# Antibody Fv variants against mouse cystatin-11

Target, mouse cystatin-11: KTFIRIEEVSALESSVKETLEYVTDEYNKKSEDLYNFRILRILKIMKQVTGHLEYHITVEMQRTTCLKTETSLCDIQKGELHKKIQCYFSVYAIPWVEVFKILKKNCTDIS

Starting Fv, numbered sequentially along each chain: VH: QVQLVQSGAEVKKPGSSVKVSCKASGGTQTSLVIHWVRQAPGQGLEWIGRINIYKGRTNYNQKFKGRATITADKSTSTAYMELSSLRSEDTAVYYCARLSLGDDFLFDYWGQGTLVTVSS VL: QIQLTQSPSSLSASVGDRVTITCSASSSINLLYWYQQKPGKAPKAWIYYASNLYSGVPSRFSGSGSGTDYTLTISSLQPEDFATYYCQQLQRLPLTFGGGTKVEIK

Predicted complex (target, then binder):
Amino acid sequence: KTFIRIEEVSALESSVKETLEYVTDEYNKKSEDLYNFRILRILKIMKQVTGHLEYHITVEMQRTTCLKTETSLCDIQKGELHKKIQCYFSVYAIPWVEVFKILKKNCTDIS
Amino acid sequence: QVQLVQSGAEVKKPGSSVKVSCKASGGTQTSLVIHWVRQAPGQGLEWIGRINIYKGRTNYNQKFKGRATITADKSTSTAYMELSSLRSEDTAVYYCARLSLGDDFLFDYWGQGTLVTVSS
Amino acid sequence: QIQLTQSPSSLSASVGDRVTITCSASSSINLLYWYQQKPGKAPKAWIYYASNLYSGVPSRFSGSGSGTDYTLTISSLQPEDFATYYCQQLQRLPLTFGGGTKVEIK
Repeated sequence: KTFIRIEEVSALESSVKETLEYVTDEYNKKSEDLYNFRILRILKIMKQVTGHLEYHITVEMQRTTCLKTETSLCDIQKGELHKKIQCYFSVYAIPWVEVFKILKKNCTDIS
Repeated sequence: QVQLVQSGAEVKKPGSSVKVSCKASGGTQTSLVIHWVRQAPGQGLEWIGRINIYKGRTNYNQKFKGRATITADKSTSTAYMELSSLRSEDTAVYYCARLSLGDDFLFDYWGQGTLVTVSS
Repeated sequence: QIQLTQSPSSLSASVGDRVTITCSASSSINLLYWYQQKPGKAPKAWIYYASNLYSGVPSRFSGSGSGTDYTLTISSLQPEDFATYYCQQLQRLPLTFGGGTKVEIK
């Protein structure tokens, strides 16, 4: 009934950049970790078009030196505080009006 | 729940500028996006543009680019729309509006409207 | 930009009538919405994603359509339904509205 088109897309698309910002902000907001995480590597981005736009995002994120209360861009933790995770996000998006909603999230420690 | 309260009616001469405010209260403020829509008397609705109050990102209807300037003060959760080089055809009620956060994505939060009258 | 053409621009109807309003898009879309507006008031959310009723909207209202052709139907018109109805698209910028359909008492 509904056509589903799925294609791999580049992080250079403006709507992808906004979606990546959204998922990073939401991950850090809900995380119980003391430090913020930042996306350092994009593994895969799929764009799914049905009656709406969905992004399927797989990224590697790493713990930074910024506490959760800090808002500046920060260096990556080294040594004992180093932590690397691989996260998948499924995101409903209307980027041009900045509507985003995480539908599914799955993160695993890959340190 | 979000409430949008707009500044009062204004009467302006052609060639001048008007700046309408829209103060948002309630809700989570980390992703508040305000849209501006106008309606000339007896006419339909026309989208002017939008702003993310906290991130500052804007988009404009190309029809108004060069004349419309949308800004925000995040400390007061207030958006502003300024329209310059006013003409009589700019006479309209100017609304601010926000999309709902649920899965319905409509403009369900609207300000009360601000009448701007442009006459000589 | 995507133009939305509503038809008719106005209509007169009696309480109990079935009313159908159309909205035609200049290109294929799937993010189509409807608003109800009464004089002197801001528009109210009515139908989202072409066919879903917003909270509080009576079940006598329905929406349908896909691609370029969309309809709003009122199965049995009530006195409180006399208003102007606008369609609106979120498919791409600039956001656009239809010209409106005014439903009046016959």

Every structure and every verdict on binding here comes from computation, with no experimental measurement behind it.

## Heavy V33→W

Heavy V33, in CDR-H1, rests against target E98. What V33→W does to predicted binding is weaken it.

The variant has no reliable pose, so its contacts are unknown. Tryptophan may be too bulky for the space beside target E98. The starting design remains the reference.

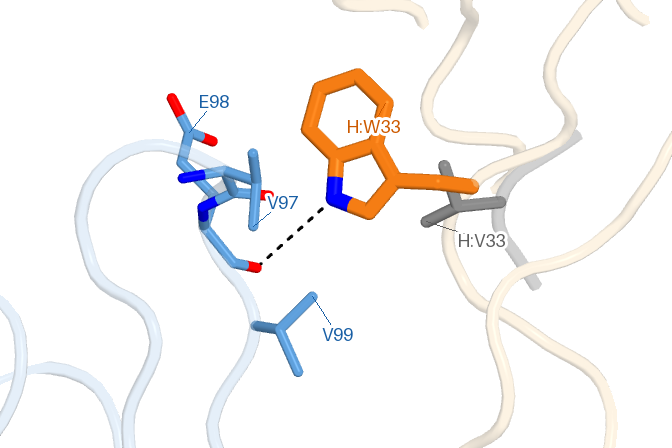
Heavy V33→W near target V97, E98 and V99, with the old binder laid onto the new pose, the old side chain gray, the new one orange and target residues blue. Throughout, dashed lines are the polar contacts of just the one model drawn; the discussion ignores those that don't recur across predictions.

## Heavy F105→G + L106→I

In CDR-H3, heavy F105 lies against target Y92 and V99, while heavy L106 makes no lasting contact. For predicted binding, the pair is likely a wash.

No dependable pose emerges to explain why removing an aromatic ring costs so little. Neither mutation is kept.

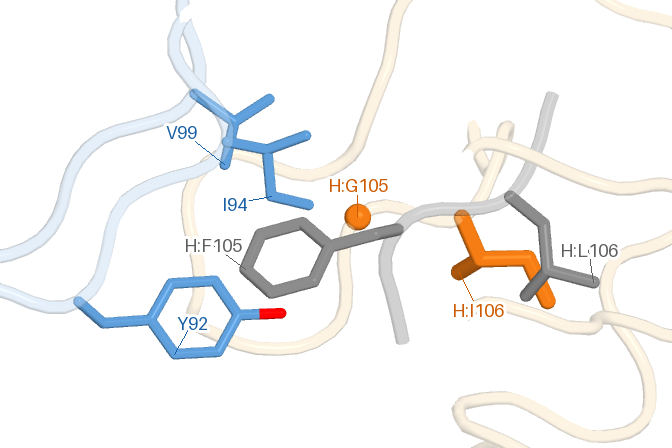
Heavy F105→G + L106→I with target Y92, I94 and V99.

## Heavy F105→G + light N30→D

This variant removes the same ring from target Y92 and V99 and puts a charge on light N30, a CDR-L1 residue that grazes target G51 and H52. It is predicted to bind worse than the reference.

Its placement is uncertain. Lost packing, the cost of desolvating an aspartate, or both could be responsible. The reference stands.

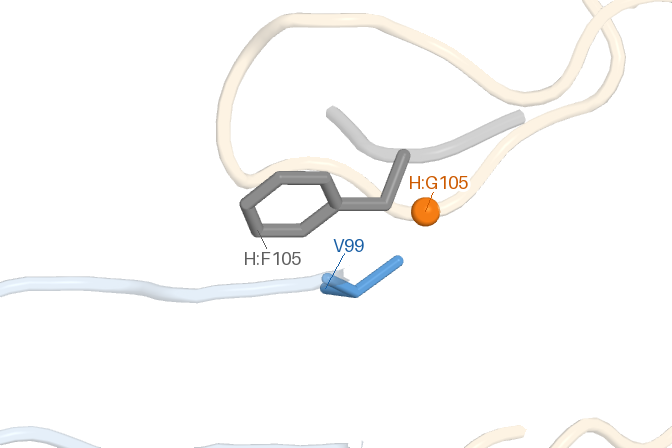
Heavy F105→G near target V99, with the old binder laid onto the new pose.

## Heavy F105→G + D108→E

Heavy F105 again gives up the side chain that meets target Y92 and V99, while heavy D108, a CDR-H3 residue with no stable contact, lengthens. With both included, the binder is expected to track the reference closely.

The pose is unresolved, so contacts offer no explanation. The pair is dropped.

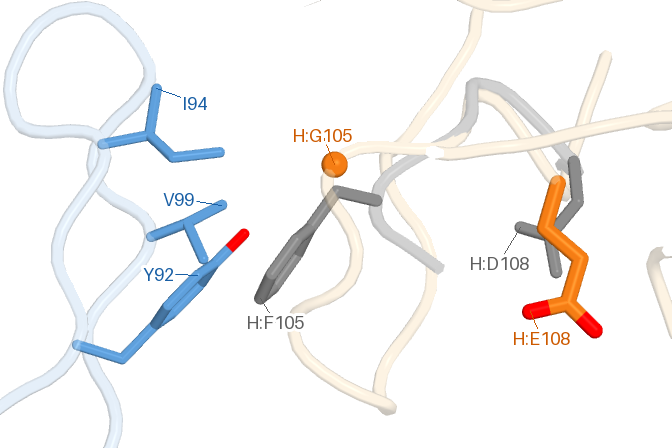
Heavy F105→G + D108→E with target Y92, I94 and V99.

## Heavy F105→G

Here the ring against target Y92 and V99 is removed on its own. Predicted binding probably deteriorates.

As in every variant with this glycine, no pose is convincing. Glycine sacrifices packing and may loosen the loop, though the two neutral pairings suggest a limited penalty. The starting design is still the reference.

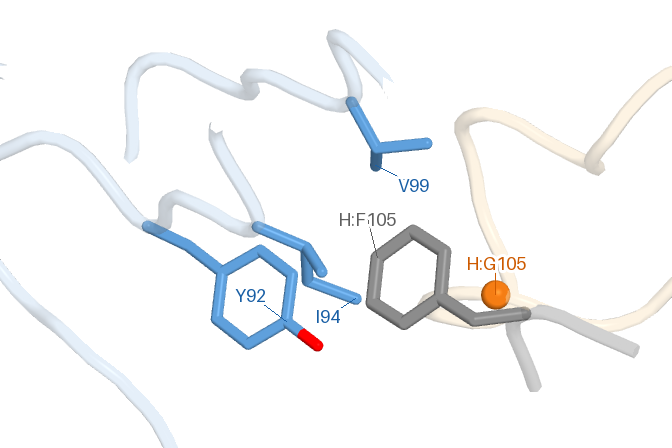
Heavy F105→G with target Y92, I94 and V99.

## Heavy S31→Y + R50→H

Heavy S31, in CDR-H1, has no regular partner, while heavy R50, in CDR-H2, presses against target E98 and forms a salt bridge with it. Modelled engagement of the target intensifies greatly, and this variant becomes the reference.

The new side chains make only light contact, heavy Y31 with target E98 and F100, and heavy H50 with target W96, V97 and E98. Elsewhere, heavy K55 now leans on target E21, heavy L99 reaches target V99, and heavy N59 hydrogen-bonds to the backbone of target W96. Replacing the long arginine may let the target loop settle closer while tyrosine adds surface, but neither mutation is tested alone.

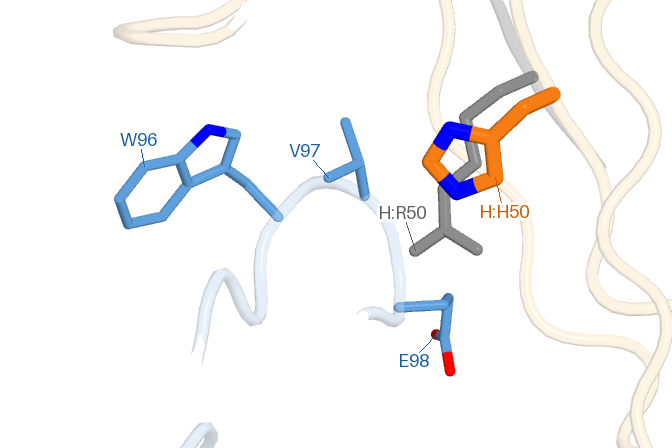
Heavy R50→H with target W96, V97 and E98.

## Heavy R57→N

Heavy R57, in CDR-H2, lies along target E18 and E98 and forms salt bridges with target E21 and E98. What R57→N does to predicted binding is weaken it severely.

The variant cannot be placed with confidence. A short, neutral asparagine presumably can neither span these glutamates nor offset their charge. Arginine stays.

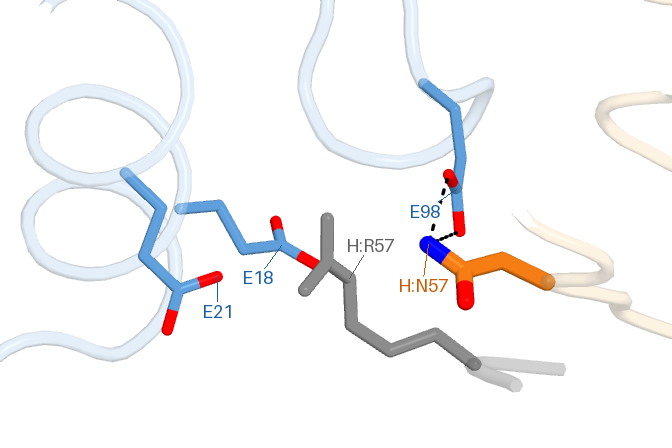
Heavy R57→N with target E18, E21 and E98.

## Heavy K55→H + heavy F105→V + light N30→S

Heavy K55, in CDR-H2, forms salt bridges with target E21 and D25, and heavy F105 now touches target Y92, V99 and K101. Light N30 sits against target G51 and hydrogen-bonds to its backbone. The variant is predicted to bind about equally well.

Heavy H55 hydrogen-bonds to target D25, heavy V105 retains target V99, and light S30 keeps the backbone bond. Heavy Y31 gains packing with target F100, heavy V33 loses target E98, and heavy H50 replaces heavy N59 at the backbone of target W96. Gains and losses may cancel, and the reference is unchanged.

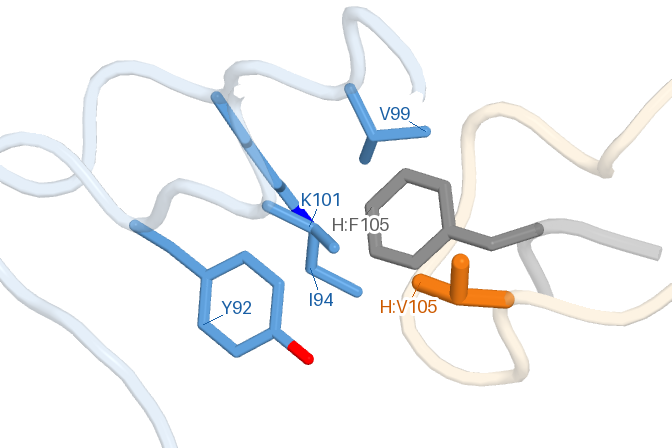
Heavy F105→V with target Y92, I94, V99 and K101.

## Light Q91→M

Light Q91, in CDR-L3, only brushes target W96. With Q91→M included, the binder is expected to stay level with the reference.

Light M91 hydrogen-bonds to target W96 through its own backbone, while heavy N59 loses its bond to that residue. A backbone bond needs no particular side chain, so methionine may add little. It is not kept.

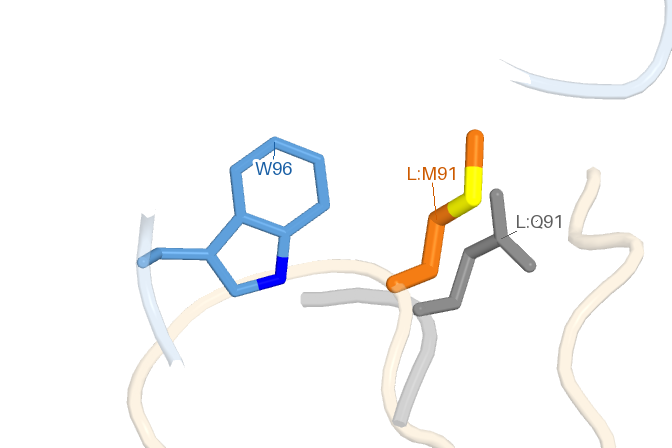
Light Q91→M beside target W96.

## Heavy H50→V + light N30→L + light L90→W

Heavy H50 skims target W96, V97 and E98, and light N30 bonds to the backbone of target G51. Light L90, in CDR-L3, uses its own backbone to bond to target W96. Predicted binding deteriorates sharply.

No trustworthy pose remains. Tryptophan may crowd the target loop, leucine cannot form a side-chain hydrogen bond, and valine may leave a gap, but these effects cannot be separated. All three are dropped.

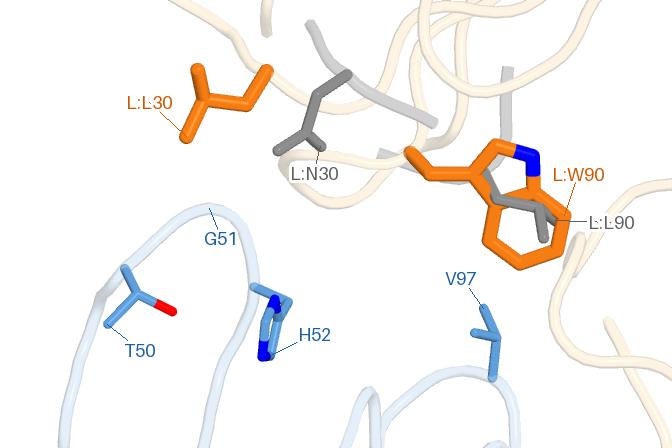
Light L90→W + N30→L with target T50, G51, H52 and V97.

## Heavy N52→M

Heavy N52, in CDR-H2, both touches target E98 and hydrogen-bonds to it. Computed engagement persists essentially unchanged.

Methionine keeps the packing without the bond, suggesting that this bond contributes little net strength. The reference retains asparagine.

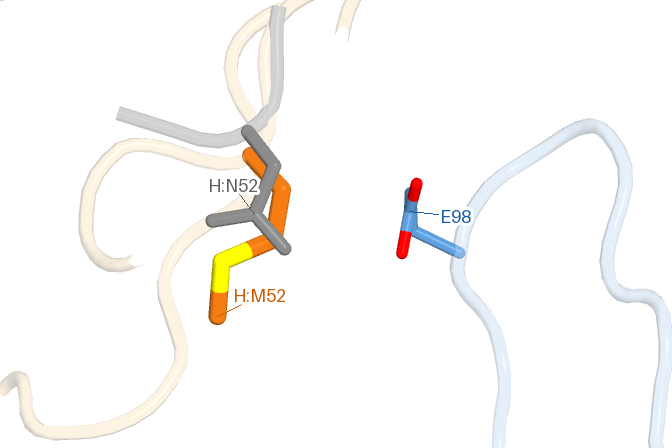
Heavy N52→M beside target E98.

## Heavy D103→E + D104→N + F105→A

In CDR-H3, heavy D103 forms a salt bridge with target K101, heavy D104 has no consistent contact, and heavy F105 covers target Y92, V99 and K101. What the trio does to predicted binding is strengthen it slightly, making this the reference.

Heavy E103 trades the salt bridge for packing against target Y92, heavy N104 stays unengaged, and heavy A105 still reaches target V99. Heavy V33, R57 and N59 lose contacts with target E98, E18 and W96, respectively. The contacts do not explain the gain, but a methyl group appears sufficient at heavy 105 in this setting.

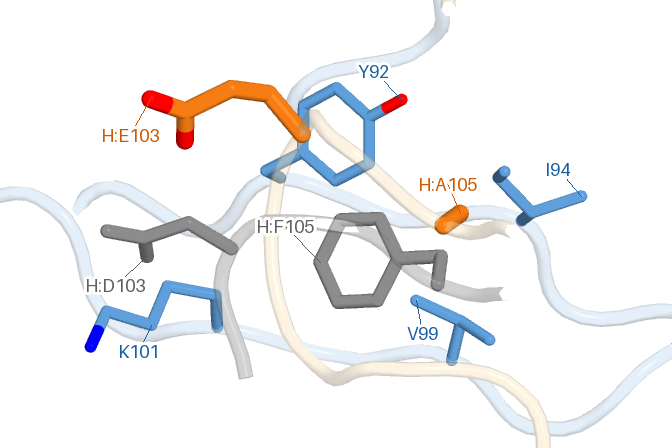
Heavy F105→A + D103→E with target Y92, I94, V99 and K101.

## Heavy L106→I

Heavy L106 has no sustained contact with the target. L106→I is likely a slight improvement in predicted binding, and it joins the reference.

Isoleucine also stays off the target, but light Y49, in CDR-L2, gains a hydrogen bond to the backbone of target G51. The β-branched side chain may act indirectly by adjusting how CDR-H3 sits.

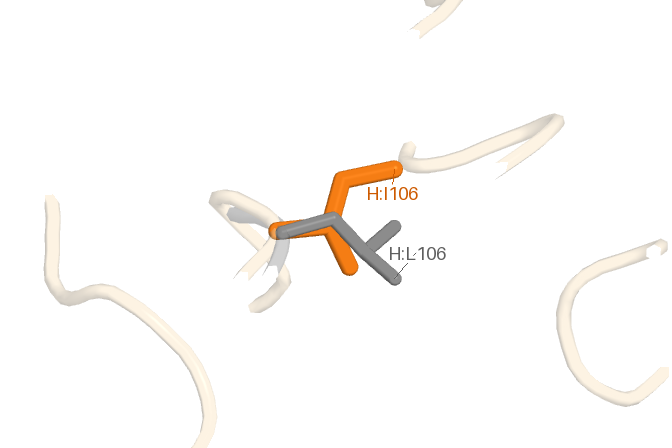
Heavy L106→I, with no target residue close enough to be drawn.

## Heavy Y54→K

Heavy Y54, in CDR-H2, lacks a steady partner. The Y54→K variant is predicted to bind better and becomes the reference.

Lysine only just reaches target D25. In CDR-H1, however, the backbones of heavy T28 and Q29 now hydrogen-bond to target K29, and heavy T30 settles against target Y22. The added positive charge plausibly draws this side of the binder toward the acidic helix.

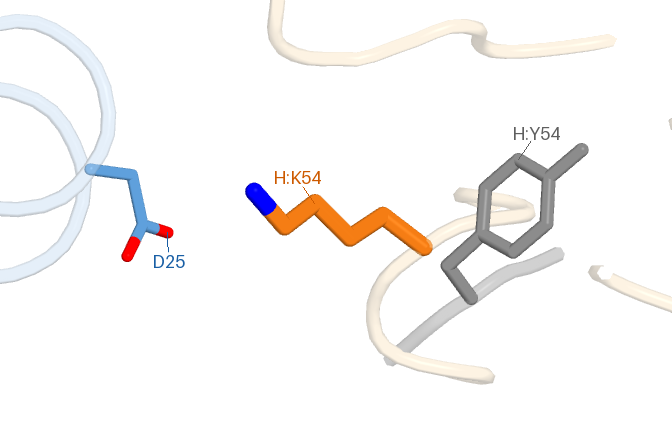
Heavy Y54→K near target D25.

## Heavy T28→Q

Heavy T28 bonds to target K29 through its own backbone. With T28→Q included, the binder is expected to track the reference closely.

Glutamine preserves that bond, consistent with the side chain mattering little. Light Y49 switches its hydrogen bond from target G51 to target Y92, while heavy Q29 loses target K29 and heavy E103 loses target Y92. The mutation is not kept.

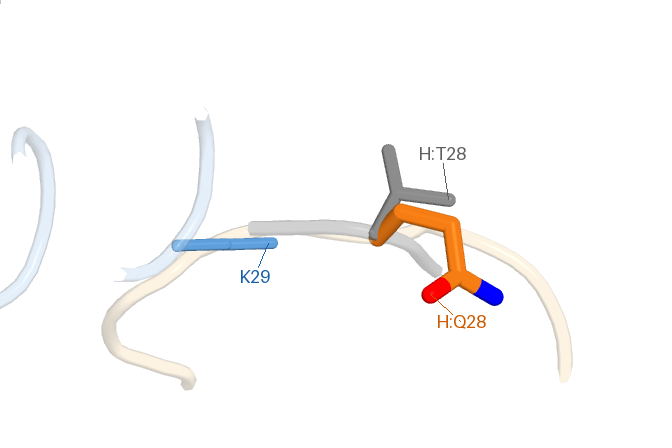
Heavy T28→Q beside target K29.

## The final design

The best design overall carries heavy S31→Y + R50→H + Y54→K + D103→E + D104→N + F105→A + L106→I, with the light chain unchanged. It has a confidently modelled interface and is predicted to bind far better than the start.

Final sequence: VH: QVQLVQSGAEVKKPGSSVKVSCKASGGTQTYLVIHWVRQAPGQGLEWIGHINIKKGRTNYNQKFKGRATITADKSTSTAYMELSSLRSEDTAVYYCARLSLGENAIFDYWGQGTLVTVSS VL: QIQLTQSPSSLSASVGDRVTITCSASSSINLLYWYQQKPGKAPKAWIYYASNLYSGVPSRFSGSGSGTDYTLTISSLQPEDFATYYCQQLQRLPLTFGGGTKVEIK

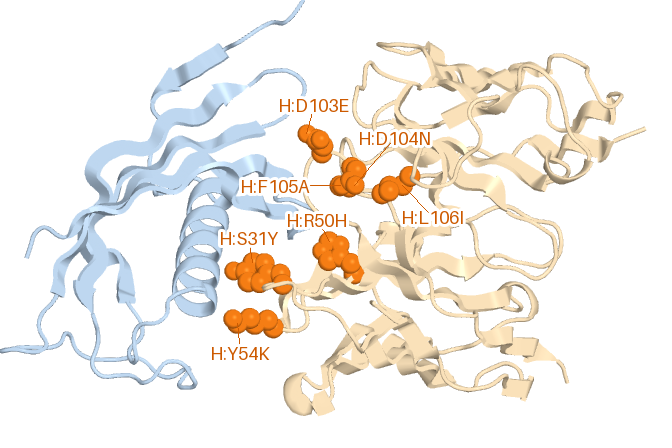
The whole final complex, with the target pale blue, the binder pale orange and side chains that differ from the start as orange spheres.

## What this target wants from a binder

The predictions favor a close, largely nonpolar fit around target I94, W96, V97 and V99. Light L31 meets target I94, and light L93 and the backbone of light L90 hold target W96. Heavy H35, heavy H50, heavy L99 and light L95 surround target V97, while heavy L99 and A105 cover target V99. Alanine or valine appears adequate at heavy 105, though each is tested only alongside other mutations.

Opposite target E21, D25 and E98, they favor positive charge, most clearly arginine at heavy 57 and lysine at heavy 54, with heavy K55 adding salt bridges. They also strongly favor tyrosine at heavy 31 paired with histidine at heavy 50. In the final model that tyrosine lies against target Y22, D25 and F100, and both it and heavy T30 hydrogen-bond to the helix. A small polar residue at light 30 suits the backbone of target G51, and isoleucine has a slight edge at heavy 106. Heavy 28, heavy 52 and light 91 tolerate the substitutions tried.

The predictions argue against asparagine at heavy 57, tryptophan at heavy 33 and the combination heavy H50→V + light N30→L + light L90→W. Glycine at heavy 105 is probably best avoided too, especially with aspartate at light 30.